A binder at this site has to cover greasy side chains on helices and strands while accommodating the acidic and hydroxyl groups among them, which are costly to bury without a partner. The target is an antibiotic biosynthesis monooxygenase from Pseudomonas, and the binder is a nanobody. All structures and binding outcomes here come from computational prediction, not measurement.

Target sequence: MTIEQHLSCRARPGHEVATGTLLRRLAQVTRRAPGCLGCHLQAPSEATGAWRLTGLWISPEALWAASERPSPWLDELLREHCMTLRASTATLSRDARPAA

Starting nanobody: QVQLQESGGGLVQAGGSLRLSCAASGNTSSINKMGWYRQAPGKEREFVAGIIDGFPVYADSVKGRFTISRDNAKNTVYLQMNSLKPEDTAVYYCAAGEAFLPAGYWGQGTQVTVSS

Predicted complex (target, then binder):
Amino acid sequence: MTIEQHLSCRARPGHEVATGTLLRRLAQVTRRAPGCLGCHLQAPSEATGAWRLTGLWISPEALWAASERPSPWLDELLREHCMTLRASTATLSRDARPAA
Amino acid sequence: QVQLQESGGGLVQAGGSLRLSCAASGNTSSINKMGWYRQAPGKEREFVAGIIDGFPVYADSVKGRFTISRDNAKNTVYLQMNSLKPEDTAVYYCAAGEAFLPAGYWGQGTQVTVSS
């Protein structure tokens, strides 16, 4: 069961560069994790105001195992630089309604 | 800070059932995973079951016998344990964590004892 993981992070004022640096590192590490099928990072736009990280996983088990790995720099991100954080997960639809 | 309170442990005969509960309180807005670990005397703590944003994960030793679920309104996770075996005897700990981090919050544990 393929899982799409979403993370949205709004940086504290003045922390935009540090947040971006740590999120790019998170994306790189995530791409290498066992069971990760891909990981994409989108920078903030005027519409969103937040960084968005999307990860694809072969299974919920792979996602859980990855979340158990120690990541001190991720602790720094969440505690020091992130003003708001939202996380959600969804199964990927194979072919629900792709045609117009 | 997040505080976790387990309940539902006890003594049960082999083949029986128990339901554990873990209620989270405090600043829970960033908690996106909750789960259960267990530790038997003389053994290492081991993963039992967890749930990330509604997606359950199970250790192989409990698949088909245990079911994890979460009540988002109450920030409470439940572990339904069926077909219990003496080897399921352990202290069961609730754990909770934030996105992409190992579990940072732990309960005090609840004893589950399965007699043969």

Numbering runs sequentially along each chain, not by an antibody scheme. At the start, the binder's K33, F47, I52 and V57 surround the target's helical W64. Binder D53 and F55 meet the strand bearing target T89, and binder F100 and L101 touch target leucines. Every change is made in the binder and compared with the reference, the best design so far.

## Trial 1: positions 52 and 101

What happens with I to M at position 52 and L to R at position 101? Predicted affinity rises, and this design becomes the reference. In CDR2, M52 keeps the isoleucine's contacts with target L63 and W64. In CDR3, R101 gives up target L74, still touches L78 and forms a salt bridge with D75. That charge pairing plausibly helps, though neither change is tested alone.

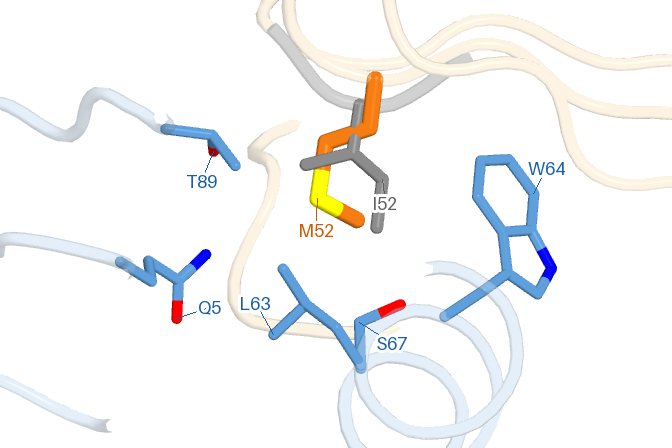
I to M at position 52 near target L63 and W64, with the old side chain gray, the new one orange and target residues blue. In every panel, a dashed line is a polar contact in that particular model; the discussion ignores those that don't recur across predictions.

## Trial 2: positions 33 and 57

How do K to E at position 33 and V to T at position 57 fare? The pair is predicted to be severely damaging, and the binder cannot be placed reliably. In the reference, K33 of CDR1 lies against target W64, hydrogen-bonds to S67 and pairs with E68, which a glutamate would probably repel. Threonine adds a hydroxyl where V57 touches target P60, E61 and W64.

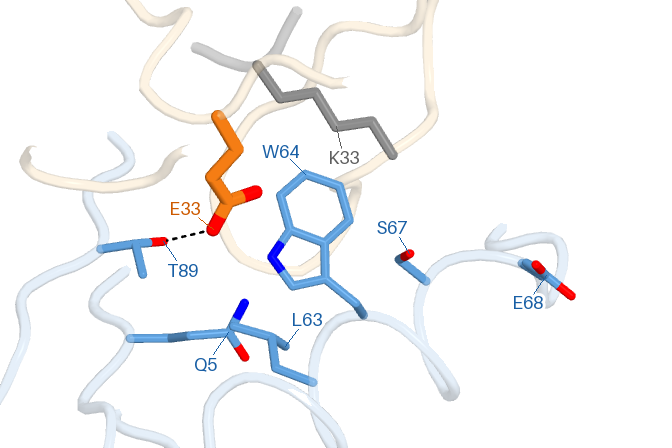
K to E at position 33, with target W64, S67 and E68.

## Trial 3: positions 52 and 55

What follows from M to E at position 52 and F to W at position 55? Predicted affinity falls sharply. E52 keeps target W64 but loses L63, and its charge probably suits these nonpolar neighbours poorly. The larger W55 reaches target P60 but leaves T89 and A90.

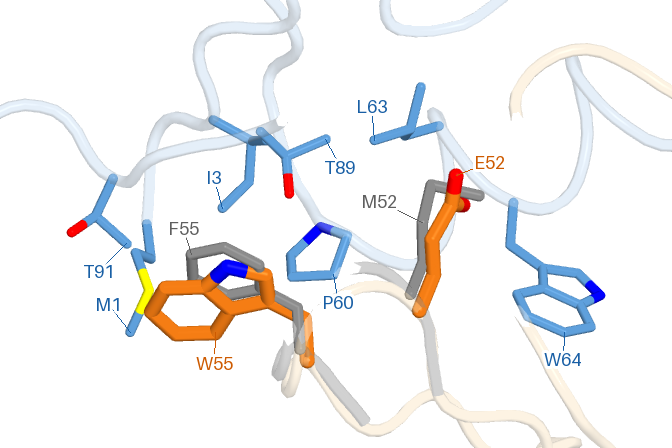
F to W at position 55 and M to E at position 52, with target I3, P60, L63 and W64.

## Trial 4: positions 50, 53 and 99

Consider G to W at position 50, D to P at position 53 and A to P at position 99: what results? The set is predicted to be strongly deleterious, and the binder shifts. W50 meets target W64 while binder K33 and M52 lose it, suggesting crowding. P53 cannot keep the aspartate's hydrogen bonds to target T89. P99 settles against target Q5, L7 and A87, where alanine made little contact, without rescuing the design.

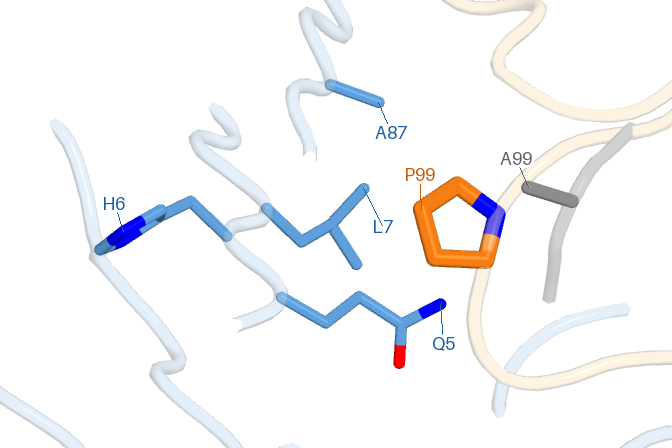
A to P at position 99, with target Q5, L7 and A87.

## Trial 5: positions 53, 99 and 100

What about D to T at position 53, A to V at position 99 and F to V at position 100? Predicted affinity falls. T53 still hydrogen-bonds to target T89 but loses its backbone, and V99 stays peripheral. F100 spans target L7, L74, L78, L85 and A87, whereas V100 reaches only L74, probably leaving the hydrophobic patch underfilled.

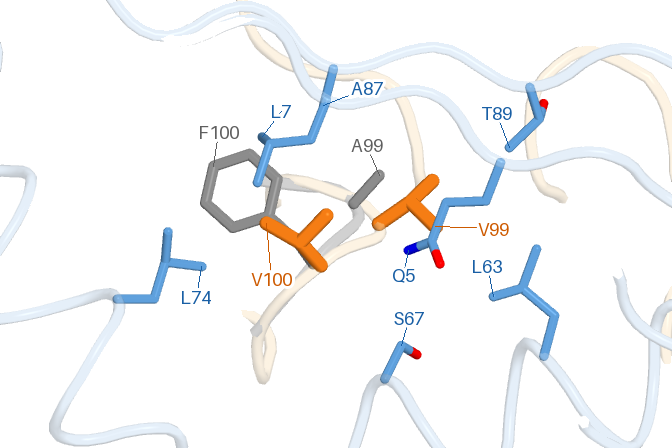
F to V at position 100 and A to V at position 99, with target Q5, L7, L74 and A87.

## Trial 6: positions 33 and 51

Where do K to T at position 33 and I to Y at position 51 lead? They are predicted to be highly damaging. T33 retains target W64 but loses the bonds to S67 and E68, a likely cost of being short and uncharged. Y51, like isoleucine, only grazes W64. Binder P102 also leaves target E68, R69 and P70 for W64 and S67.

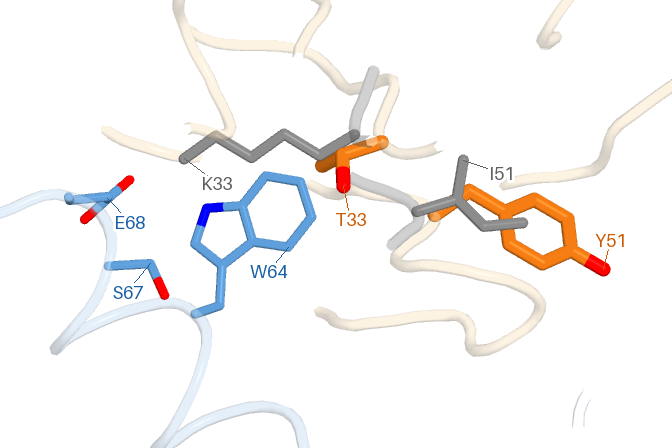
K to T at position 33 and I to Y at position 51, with target W64, S67 and E68.

## Trial 7: positions 53, 55 and 101

How does the binder respond to D to E at position 53, F to D at position 55 and R to S at position 101? Predicted affinity falls steeply. The longer E53 loses the hydrogen bonds to target T89. D55 trades nonpolar contact, including target M1 and I3, for hydrogen bonds to T89 and T91. S101 hydrogen-bonds to target S67 and D75 but forms no salt bridge. The new bonds apparently cannot offset the losses.

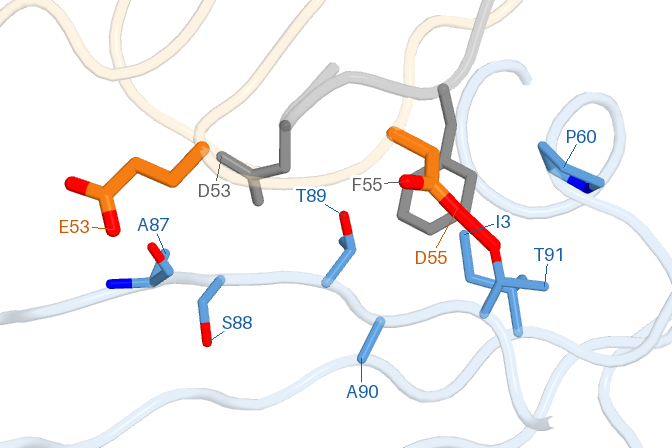
F to D at position 55 and D to E at position 53, with target I3, S88, T89 and T91.

## Trial 8: positions 57 and 101

What comes of V to H at position 57 with R to S at position 101? The combination is predicted to be very deleterious. H57 keeps target E61 and W64 but loses P60. S101 makes a backbone hydrogen bond to target S67 and appears too short to replace arginine against D75 and L78.

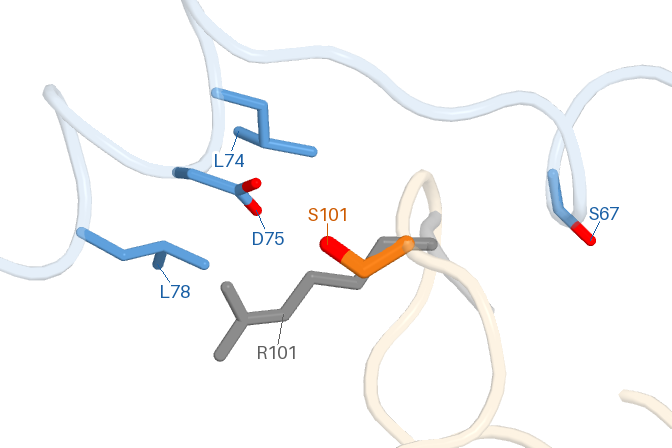
R to S at position 101, with target S67, D75 and L78.

## Trial 9: positions 50, 100 and 102

What is the effect of G to L at position 50, F to I at position 100 and P to I at position 102? Predicted affinity falls heavily, and no dependable binding arrangement emerges. The changes add bulk beside target W64, remove the ring from the leucine patch and replace the proline resting on target E68, R69 and P70. Any of these could contribute.

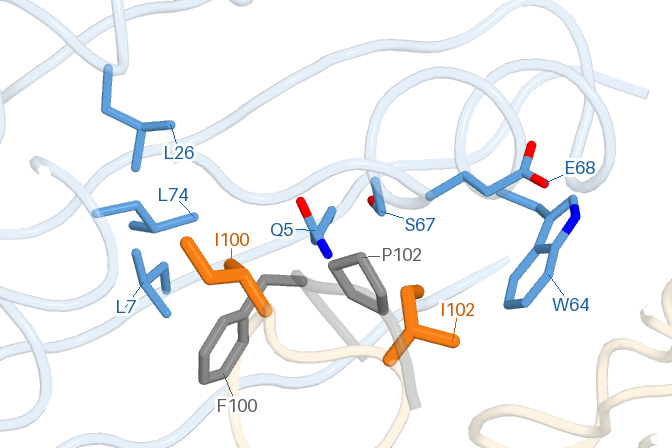
F to I at position 100 and P to I at position 102, with target L7, W64, E68 and L74.

## Trial 10: positions 33, 51 and 102

How do K to P at position 33, I to E at position 51 and P to N at position 102 perform? They are predicted to be deleterious, and the binder moves. P33 keeps target W64 but loses lysine's polar bonds, while E51 remains marginal. N102 leaves target R69 and P70 and hydrogen-bonds to W64, S67 and E68, perhaps partly standing in for the lysine.

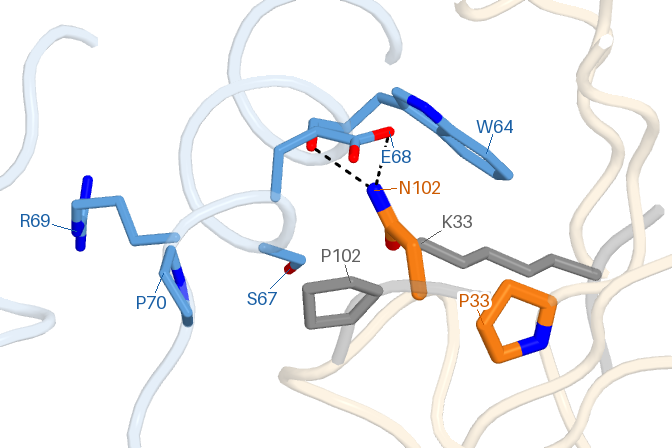
P to N at position 102 and K to P at position 33, with target W64, S67 and E68.

## Trial 11: positions 34 and 50

What do M to K at position 34 and G to M at position 50 bring? Predicted affinity falls. K34 loses the methionine's faint contact with target W64. M50 presses against W64, but binder K33 loses both that ring and the backbone of target S67. As with tryptophan, a side chain at 50 seems to displace a neighbour.

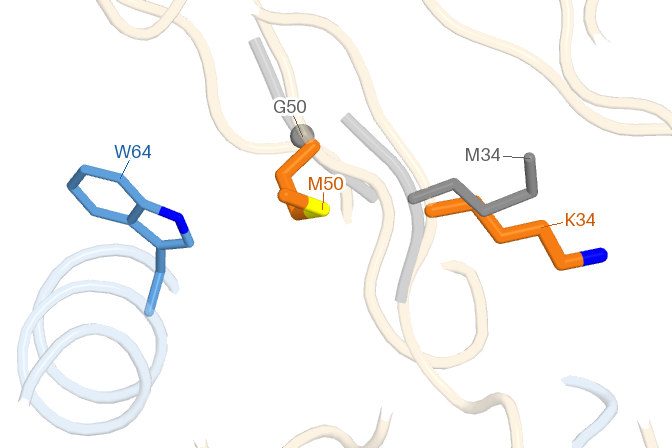
G to M at position 50 and M to K at position 34, with target W64.

## Trial 12: positions 50 and 52

What happens with G to D at position 50 and M to N at position 52? The pair is predicted to be severely damaging, leaving the binder's placement uncertain. In the reference, G50 sits near target W64 and M52 covers L63 and W64, so burying polar groups here is probably costly.

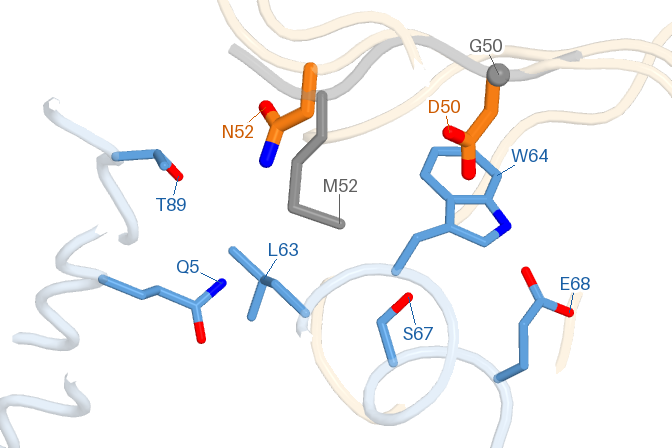
M to N at position 52 and G to D at position 50, overlaid on the reference's pose, with target L63 and W64.

## Trial 13: positions 33 and 53

How do K to W at position 33 and D to H at position 53 turn out? Predicted affinity falls sharply, with no trustworthy model of the complex. Rings replace the binder's polar partners for target S67, E68 and T89. Lost bonds or added bulk could be responsible.

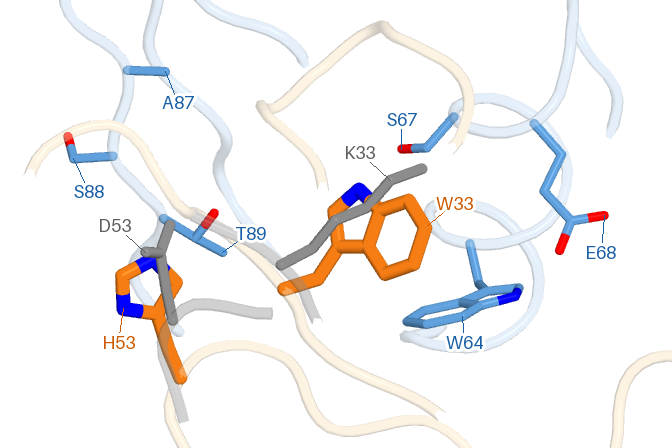
D to H at position 53 and K to W at position 33, with target W64, S67, E68 and T89.

## Trial 14: positions 100 and 101

What results from F to Q at position 100 and R to S at position 101? This is predicted to be deleterious. Q100 exchanges the hydrophobic patch for a hydrogen bond to target Q5, and S101 only brushes target S67, L74 and D75. Losing both nonpolar contact and the salt bridge probably outweighs the new bond.

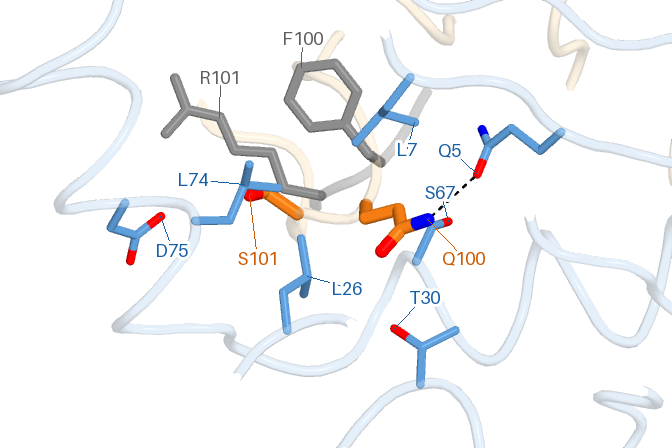
F to Q at position 100 and R to S at position 101, with target Q5, L7, L74 and D75.

## Trial 15: positions 32 and 97

Where do N to F at position 32 and G to S at position 97 lead? They are predicted to be strongly advantageous, and this design becomes the reference. N32 in CDR1 hardly reaches target A87, whereas F32 lies across A87, S88 and T89. Binder F100 also gains target L63 and S67. Position 97 has no lasting target contact before or after, so the ring covering the strand is the likelier cause, though serine could influence CDR3's shape.

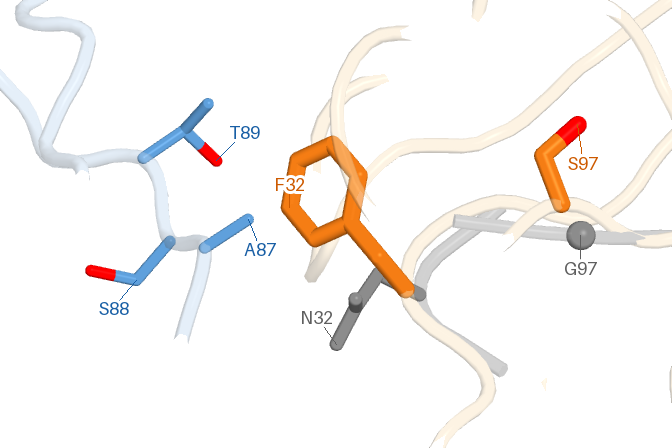
N to F at position 32 and G to S at position 97, with target A87, S88 and T89.

## Trial 16: positions 55 and 100

What follows from F to W at position 55 and F to L at position 100? Predicted affinity falls a long way. W55 keeps target M1, I3 and P60, trades A90 for T91 and hydrogen-bonds to T89. L100 retains target Q5, L63 and S67 but loses L7, A87 and T89, suggesting that hydrophobicity without the ring's reach is insufficient.

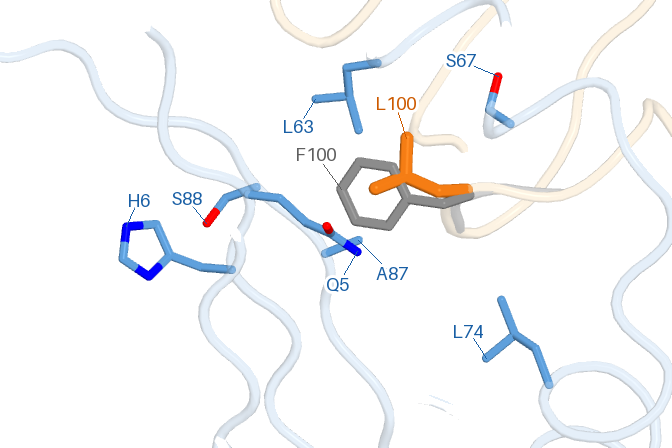
F to L at position 100, with target Q5, L63, S67 and A87.

## Trial 17: positions 55, 103 and 104

How do F to H at position 55, A to P at position 103 and G to D at position 104 fare? The set is predicted to be beneficial and becomes the reference. H55 keeps target I3 and P60 but releases M1, T89 and A90. P103 now skims target E68, position 104 stays out of contact, and binder E98 gains target L78. The contacts do not clearly explain the gain, although proline might stiffen CDR3.

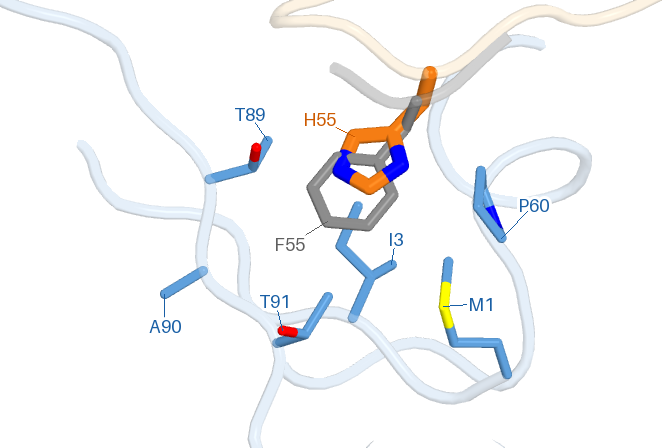
F to H at position 55, with target I3, P60 and T89.

## What the target wants

The best design carries the changes from trials 1, 15 and 17. Its interface is modelled with confidence, and its predicted affinity is far above the start's.

Final nanobody: QVQLQESGGGLVQAGGSLRLSCAASGNTSSIFKMGWYRQAPGKEREFVAGIMDGHPVYADSVKGRFTISRDNAKNTVYLQMNSLKPEDTAVYYCAASEAFRPPDYWGQGTQVTVSS

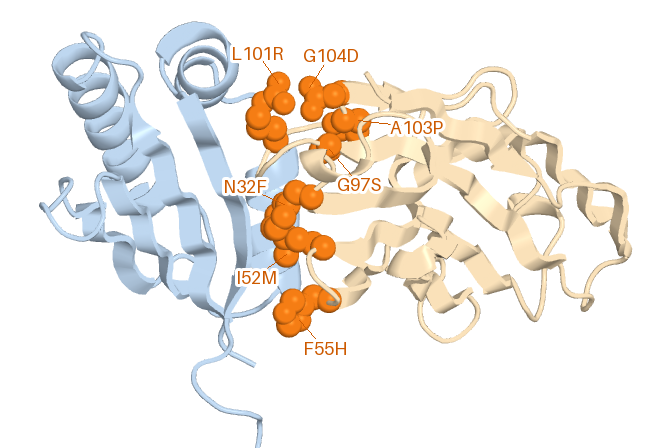
The whole final complex, with the target pale blue, the binder pale orange and side chains that differ from the start as orange spheres.

The predictions favor nonpolar cover for target W64 from binder M52 and V57, with glycine left at 50. Framework F47 also contacts W64, and Y37 hydrogen-bonds to target E68, though neither is varied. Long cationic side chains are favored at binder 33 and 101, facing target E68 and D75, along with aspartate at 53 for hydrogen bonds to target T89.

Phenylalanine is favored at binder 32, over target A87 and S88, and at 100, reaching target L7, L63 and A87. Binder 55 accommodates phenylalanine or histidine beside target I3 and P60, and proline at 102 suits target E68, R69 and P70.

The predictions disfavor any side chain tried at binder 50, polar replacements at 52 or 57, tryptophan or aspartate at 55, smaller residues at 100, and losing the charges at 33, 53 or 101. Because changes always come in groups, each preference is an inference, and the repeated patterns deserve the most weight.